Q: A tyrosine, with two others nearby, marks a patch of strands on the serine protein kinase RIO from Thermoprotei. What does a nanobody need to bind there?

The target sequence: MVKLVEKIRMELNKHEIELLDIYRYNSSKGSGRTYDTFRVAYGGNVFLVKFDKVKEAMSLDEIVKRIVEEVGAK

The starting nanobody: EVQLQASGGGLVQPGGSLRLSCAASGITLSDYVVSWYRQAPGKQREVVATIWDSGELDYQDSVEGRFTISRDMAKNTVYLQMNSLKPEDTAVYFCNAINVRRGGREYWGQGTQVTVSS

Structure prediction before any mutation:
Amino acid sequence: MVKLVEKIRMELNKHEIELLDIYRYNSSKGSGRTYDTFRVAYGGNVFLVKFDKVKEAMSLDEIVKRIVEEVGAK
Amino acid sequence: EVQLQASGGGLVQPGGSLRLSCAASGITLSDYVVSWYRQAPGKQREVVATIWDSGELDYQDSVEGRFTISRDMAKNTVYLQMNSLKPEDTAVYFCNAINVRRGGREYWGQGTQVTVSS
């Protein structure tokens, strides 16, 4: 069984993008808006790709497409 | 040449406070996404707080309400005010800057030790 993080990593690797970390933030205590930020490497540079949702609330394609576009890969 | 200098660490009792500083030269920090990271012995480095180039603030769950990230544009310095410190906050703290507008060039500062012990 392959976990979501590993699926994302595998798809990003196809674009020569390395997944470094996924950070989960929120701006309020207890509950409220929780967001994931992906820290990725591409072409010798590091990018932070901030989403407005947690990764479990998005499709794999949605996540990968956004990151590919953000770093300028293809 | 870009340099980030982290300082302000020390030994403090539980419930105490410390203020960390990340002073920069060679870049204008307000044009960068600046984060504080920490690494405890035997653990992976983790993000603690981020101030985005827009000024928006984000915090890890475990520190929200206790830590405040801020910046002083005149001094080209980012701060982490740490209140209500716990033994679990013991770590080496690092600052990091990434220029997302120029393709993500990343800079790391040297660490500053924070120890919270009775």

A: All structures and outcomes here are computed predictions, and none is measured in an experiment. That tyrosine is target Y25. The nanobody's CDR2 and framework cover its side of the patch, while CDR3 lies along target N45 to L48. Numbering is sequential along each chain, with no antibody scheme.

Q: The first trial is V100N, in CDR3, where the valine has no lasting target contact. Is this variant predicted to bind less well than the baseline, our best design so far?

A: No, about as well, so the baseline stays. The asparagine finds no steady partner either.

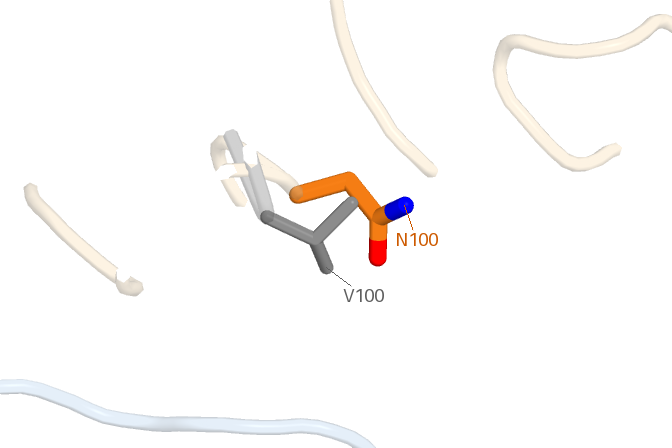
V100N, with no target residue near enough to draw; close-ups show old side chains gray, new ones orange and target residues blue. In every panel, a dashed line is a polar contact in that particular model; some don't hold up in repeat predictions, and the text doesn't count them.

Q: In CDR2, L57 has no steady contact and Y59 pairs backbones with target N26. True or false: with L57A and Y59F, predicted binding falls.

A: False; it improves, and both mutations are kept. The A57 backbone hydrogen-bonds to target S28, while F59 preserves the pairing. The segment may sit better, but neither mutation can be credited alone.

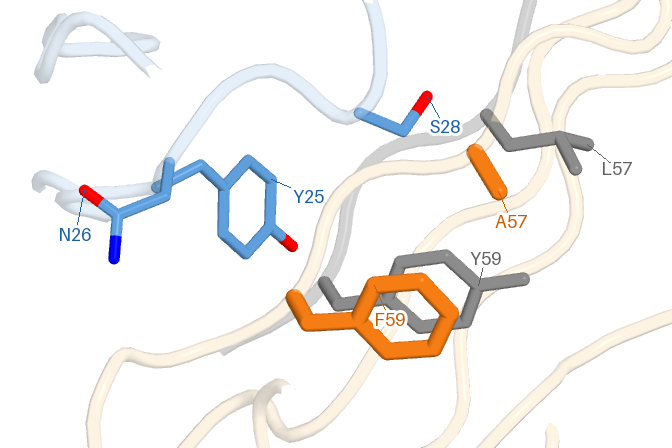
L57A and Y59F beside target Y25, N26 and S28.

Q: I98 in CDR3 rests against target V46 and L48. Is I98L a stronger binder in the predictions?

A: No, equivalent, and it is dropped. Leucine also reaches target F47, but either hydrophobic shape seems to serve.

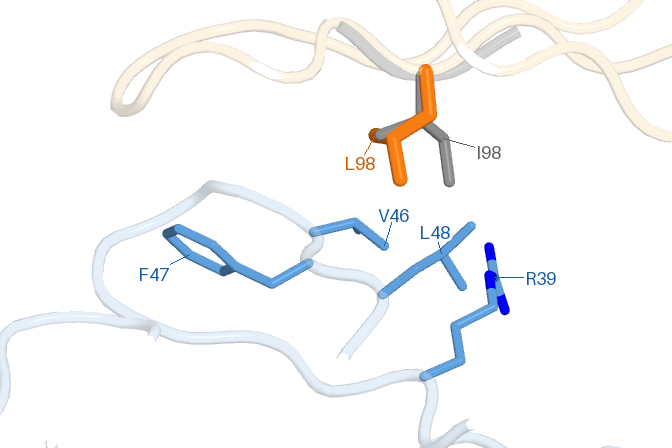
I98L with target R39, V46, F47 and L48.

Q: D58 in CDR2 touches target Y25, hydrogen-bonds to Y35 and forms a salt bridge with K50. What happens with D58G?

A: Predicted binding improves greatly, and G58 joins the baseline. Glycine only grazes the target, but binder A57 now pairs backbones with target S28, W52 hydrogen-bonds to target Y35, and E56 forms a salt bridge with target R33. Removing the side chain probably lets its neighbours settle in.

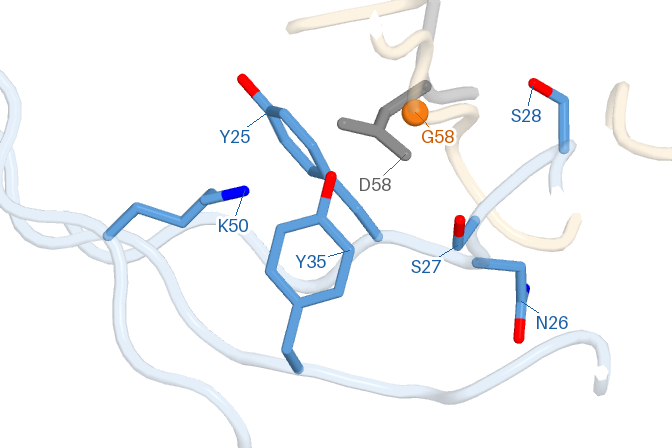
D58G amid target Y25, S28, Y35 and K50.

Q: Binder V100 still has no steady contact. On this baseline, does V100N bind less well?

A: No, it is predicted to bind better, and it is kept. N100 now lies against target F47 and hydrogen-bonds to the backbone of target L48. The CDR2 changes may have shifted the nanobody enough to bring these within reach.

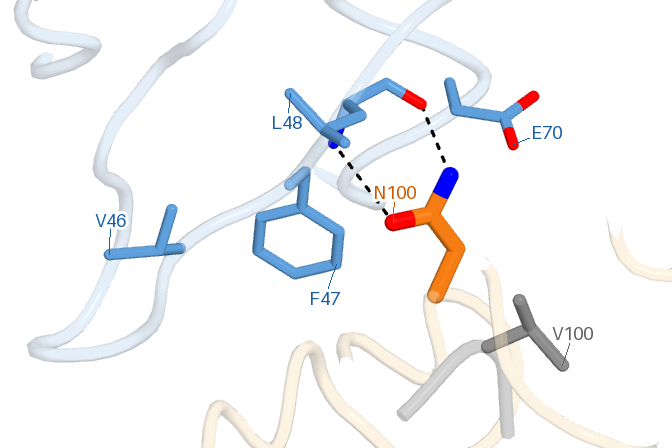
V100N near target V46, F47, L48 and E70.

Q: G104 in CDR3 pairs backbones with target V46. True or false: G104W weakens predicted binding.

A: False; it is about level, and glycine stays. Tryptophan leans on target F47, but N100 loses that contact, and the backbone bonds to target N45 and V46 go. Gain and losses may cancel.

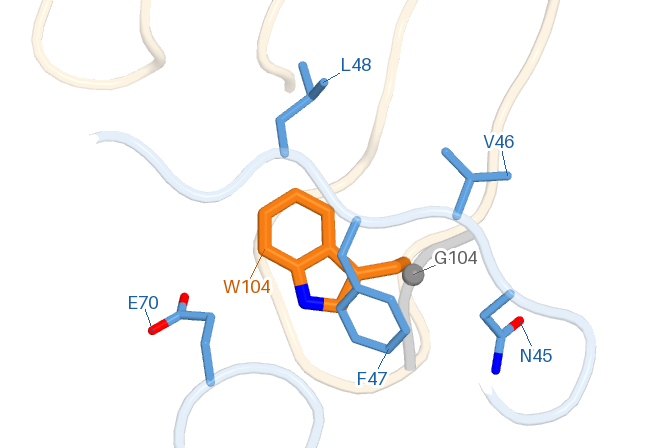
G104W with target N45, V46 and F47.

Q: W52 in CDR2 covers target T37, L48 and K50. Is W52Y a stronger binder?

A: No, it is predicted to be weaker, so tryptophan remains. Tyrosine touches target Y25, Y35 and K50 and hydrogen-bonds to T37, but leaves L48. The larger ring probably covers that hydrophobic spot better.

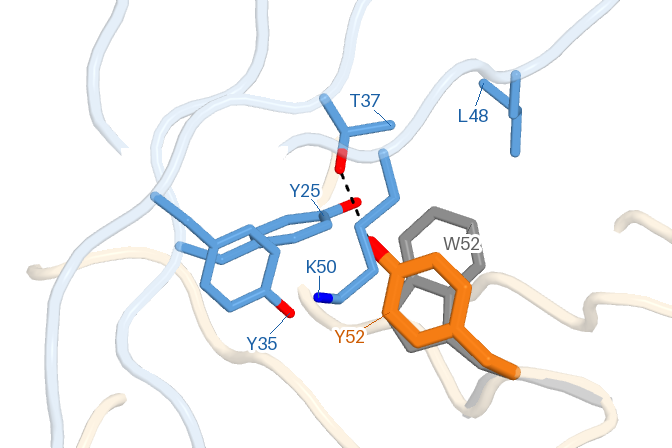
W52Y among target Y25, Y35, T37, L48 and K50.

Q: T50 in CDR2 touches and hydrogen-bonds to target Y25. What happens if we go with T50E?

A: Modelled binding improves, and E50 is carried forward. It lies against target Y25 and Y35 and hydrogen-bonds to target Y35 and T37, whose hydroxyls the longer side chain can apparently reach. Binder Y37 also gains a hydrogen bond to target Y23, and E56 a salt bridge with target K29.

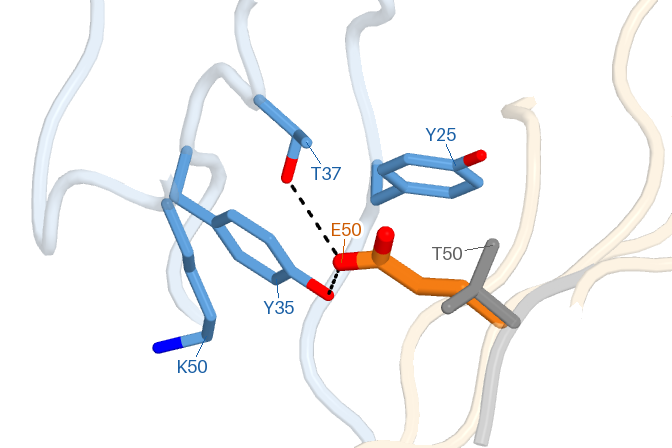
T50E facing target Y25, Y35, T37 and K50.

Q: With E50 bonded to target Y35 and T37, does E50Q bind less well than the baseline?

A: Yes, far less well by prediction, so E50 stays. Glutamine keeps both bonds, though its packing against target Y35 and bonds elsewhere to target Y23 and N26 are lost. Charge may be the difference: a carboxylate accepts hydrogen bonds more strongly, and target K50 is nearby.

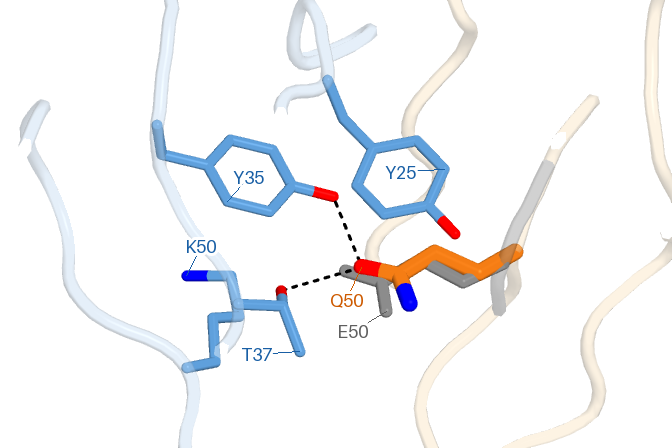
E50Q facing target Y25, Y35, T37 and K50.

Q: The backbone of G103, in CDR3, hydrogen-bonds to target N45. True or false: G103D no longer binds as well as the baseline.

A: False; it is expected to bind about as well, and is not adopted. Aspartate merely brushes target N45, suggesting that bond matters little.

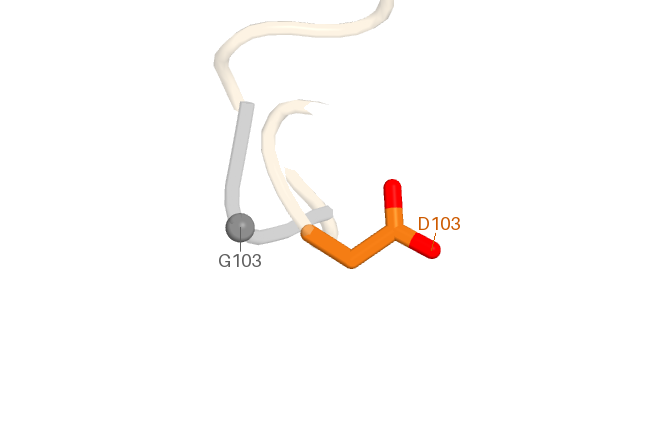
G103D, with no target residue near enough to draw.

Q: Binder E50 bonds to target Y35 and T37, and A57 pairs backbones with target S28. Do E50T and A57T together make a stronger binder?

A: No, a much weaker one in the predictions, and both are discarded. T50 reaches only target Y25, while T57 hydrogen-bonds to target S28 without the backbone pairing. Either loss could be responsible.

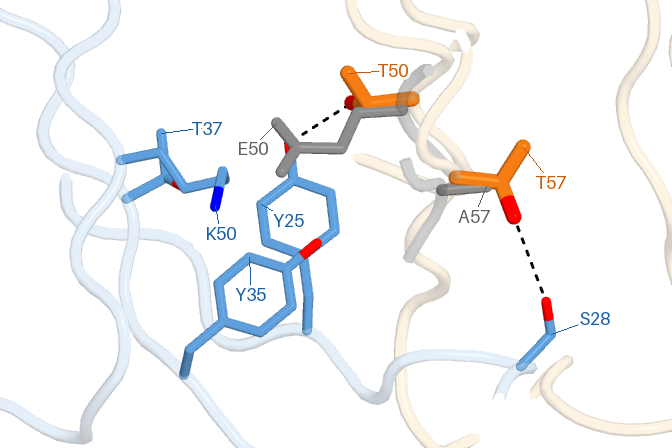
E50T and A57T with target Y25, S28, Y35 and T37.

Q: Binder F59 holds target N26 through its backbone. What happens with F59M?

A: Nothing really; computed binding is roughly unchanged, and F59 stays. Methionine makes the same backbone bonds, so the ring seems dispensable.

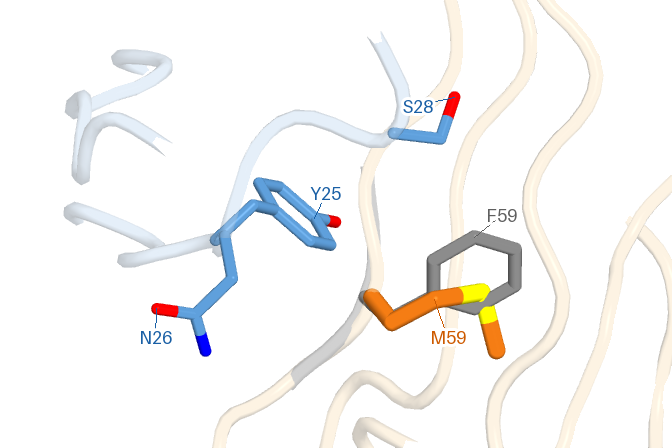
F59M beside target Y25, N26 and S28.

Q: At that same contact with target N26, does F59V bind less well?

A: No, it is predicted to do about as well, leaving the baseline unchanged. Valine loses a hydrogen bond to target N26 but keeps the backbone pairing, apparently without strain.

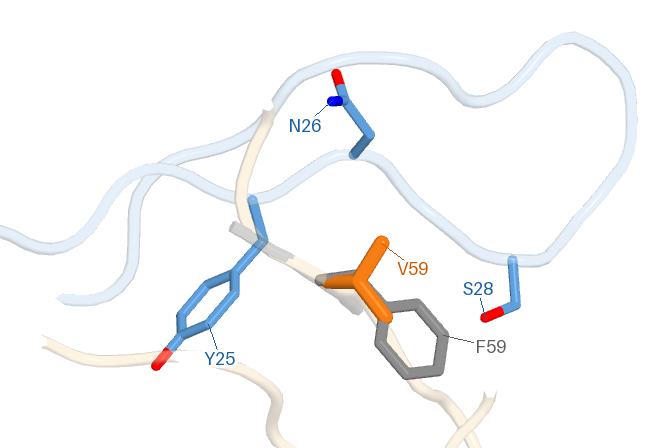
F59V beside target Y25, N26 and S28.

Q: Binder A57 meets target S28 through its backbone. True or false: A57R lowers predicted affinity.

A: False; it is much the same, and alanine stays. Arginine keeps those backbone bonds, which may be why its bulk is tolerated, although E56 loses its salt bridge with target K29.

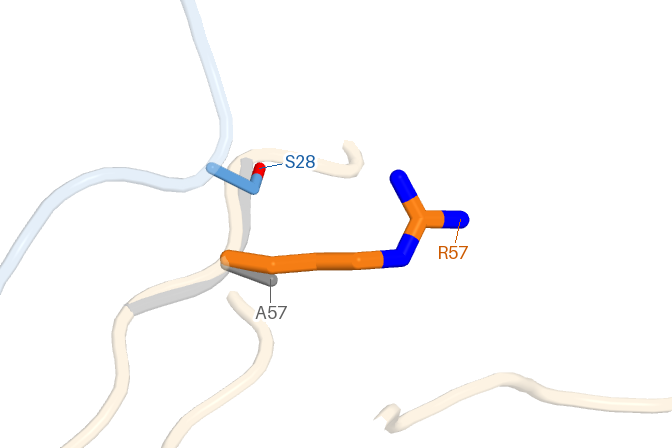
A57R next to target S28.

Q: Binder W52 now rests on target L48 and K50, and F59 pairs with target N26. Is W52G with F59Q stronger?

A: No, weaker as modelled, and neither is kept. G52 has no steady contact. Q59 keeps the pairing and bonds to target S28, while A57 loses a bond there. The missing tryptophan is the likelier cause, though this trial cannot separate the two.

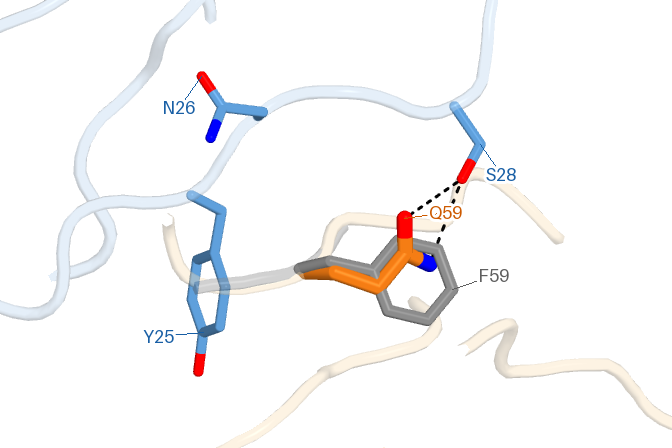
F59Q, from the W52G and F59Q pair, with target Y25, N26 and S28.

Q: What happens if F59, with its backbone bonds to target N26, takes the mutation F59P?

A: Predicted binding gets much weaker, so F59 remains. Proline retains a backbone bond to target N26, as valine does, so the contacts don't explain the drop. Its rigid ring and missing amide hydrogen may suit this segment poorly.

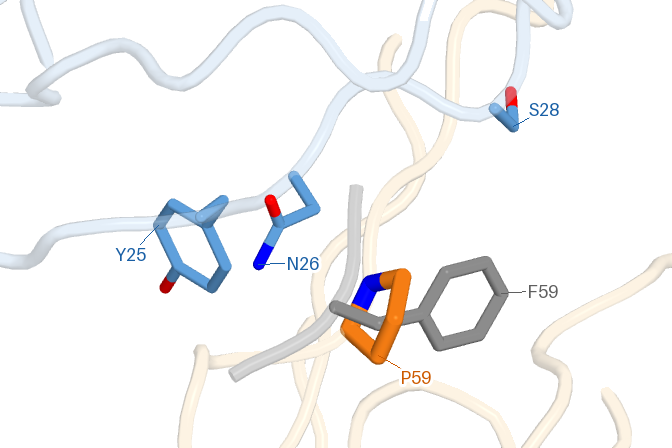
F59P beside target Y25, N26 and S28.

Q: Binder E50 reaches target Y35 and T37, and G104 pairs with target V46. Does E50D with G104K bind less well?

A: Yes, it is predicted to, and both are dropped. The shorter D50 reaches only target Y25. K104 touches target N45 and F47, but the backbone bonds to target N45 and V46 disappear. G104W loses those without harm, which points to aspartate's short reach without proving it.

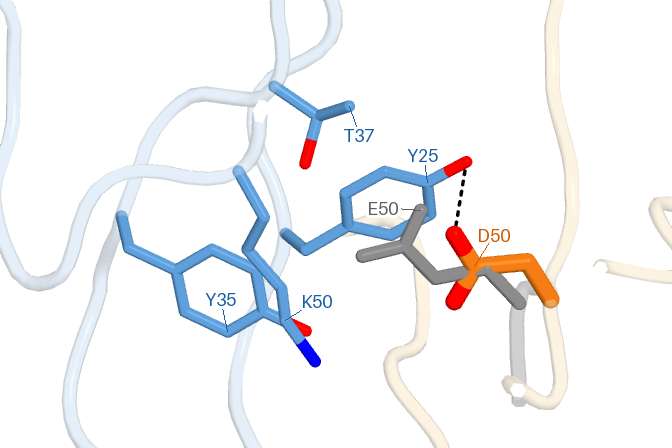
E50D, from the E50D and G104K pair, with target Y25, Y35, T37 and K50.

Q: Binder G58 just skims target Y25, N26, S27 and Y35. True or false: with G58E, the nanobody no longer binds as well.

A: True; predicted binding is far weaker, and glycine stays. E58 touches target Y25 and forms a salt bridge with target K50, but binder E50 loses its hold on target Y35 and T37. An acid at 58 probably crowds this spot, and may also repel E50.

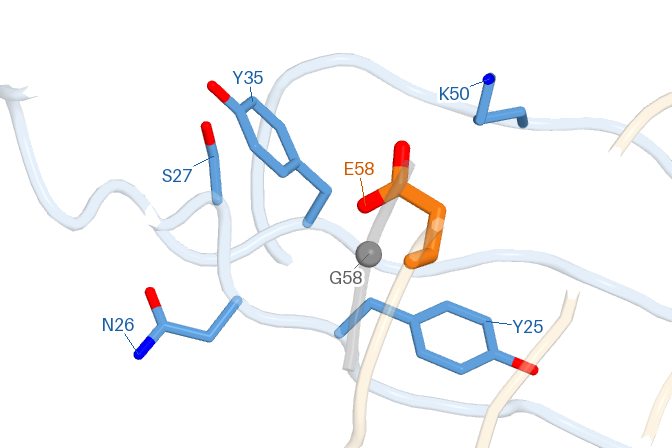
G58E amid target Y25, N26, S27, Y35 and K50.

Q: Which design comes out best overall?

A: The one carrying T50E, L57A, D58G, Y59F and V100N. It is predicted to bind far better than the start, with a confidently modelled interface.

Its sequence: EVQLQASGGGLVQPGGSLRLSCAASGITLSDYVVSWYRQAPGKQREVVAEIWDSGEAGFQDSVEGRFTISRDMAKNTVYLQMNSLKPEDTAVYFCNAINNRRGGREYWGQGTQVTVSS

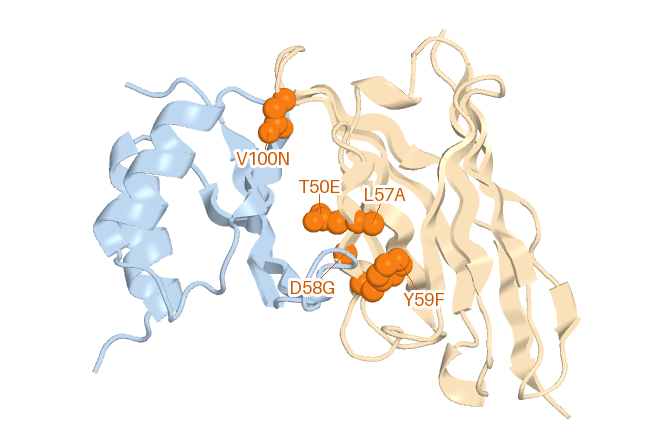
The whole final complex, target pale blue and nanobody pale orange, with side chains that differ from the start as orange spheres.

Q: So what does this target want from a binder?

A: In CDR2, the predictions favor glutamate at 50, apparently for both its charge and its reach to target Y35 and T37, tryptophan at 52 over target L48 and K50, and glycine at 58 to leave room. Positions 57 and 59 hold target S28 and N26 by their backbones and accept varied side chains, while E56 pairs with target lysines.

In CDR3, they favor isoleucine or leucine at 98 against target L48 and, once CDR2 is reshaped, asparagine at 100 for target F47, L48 and E70. Framework Y37 and V47 on target Y23, and E106 on target R39, also contribute contacts but are untested.

The predictions argue against an acid at 58, even one that makes a salt bridge, proline at 59, a shorter or uncharged residue at 50, and a smaller one at 52.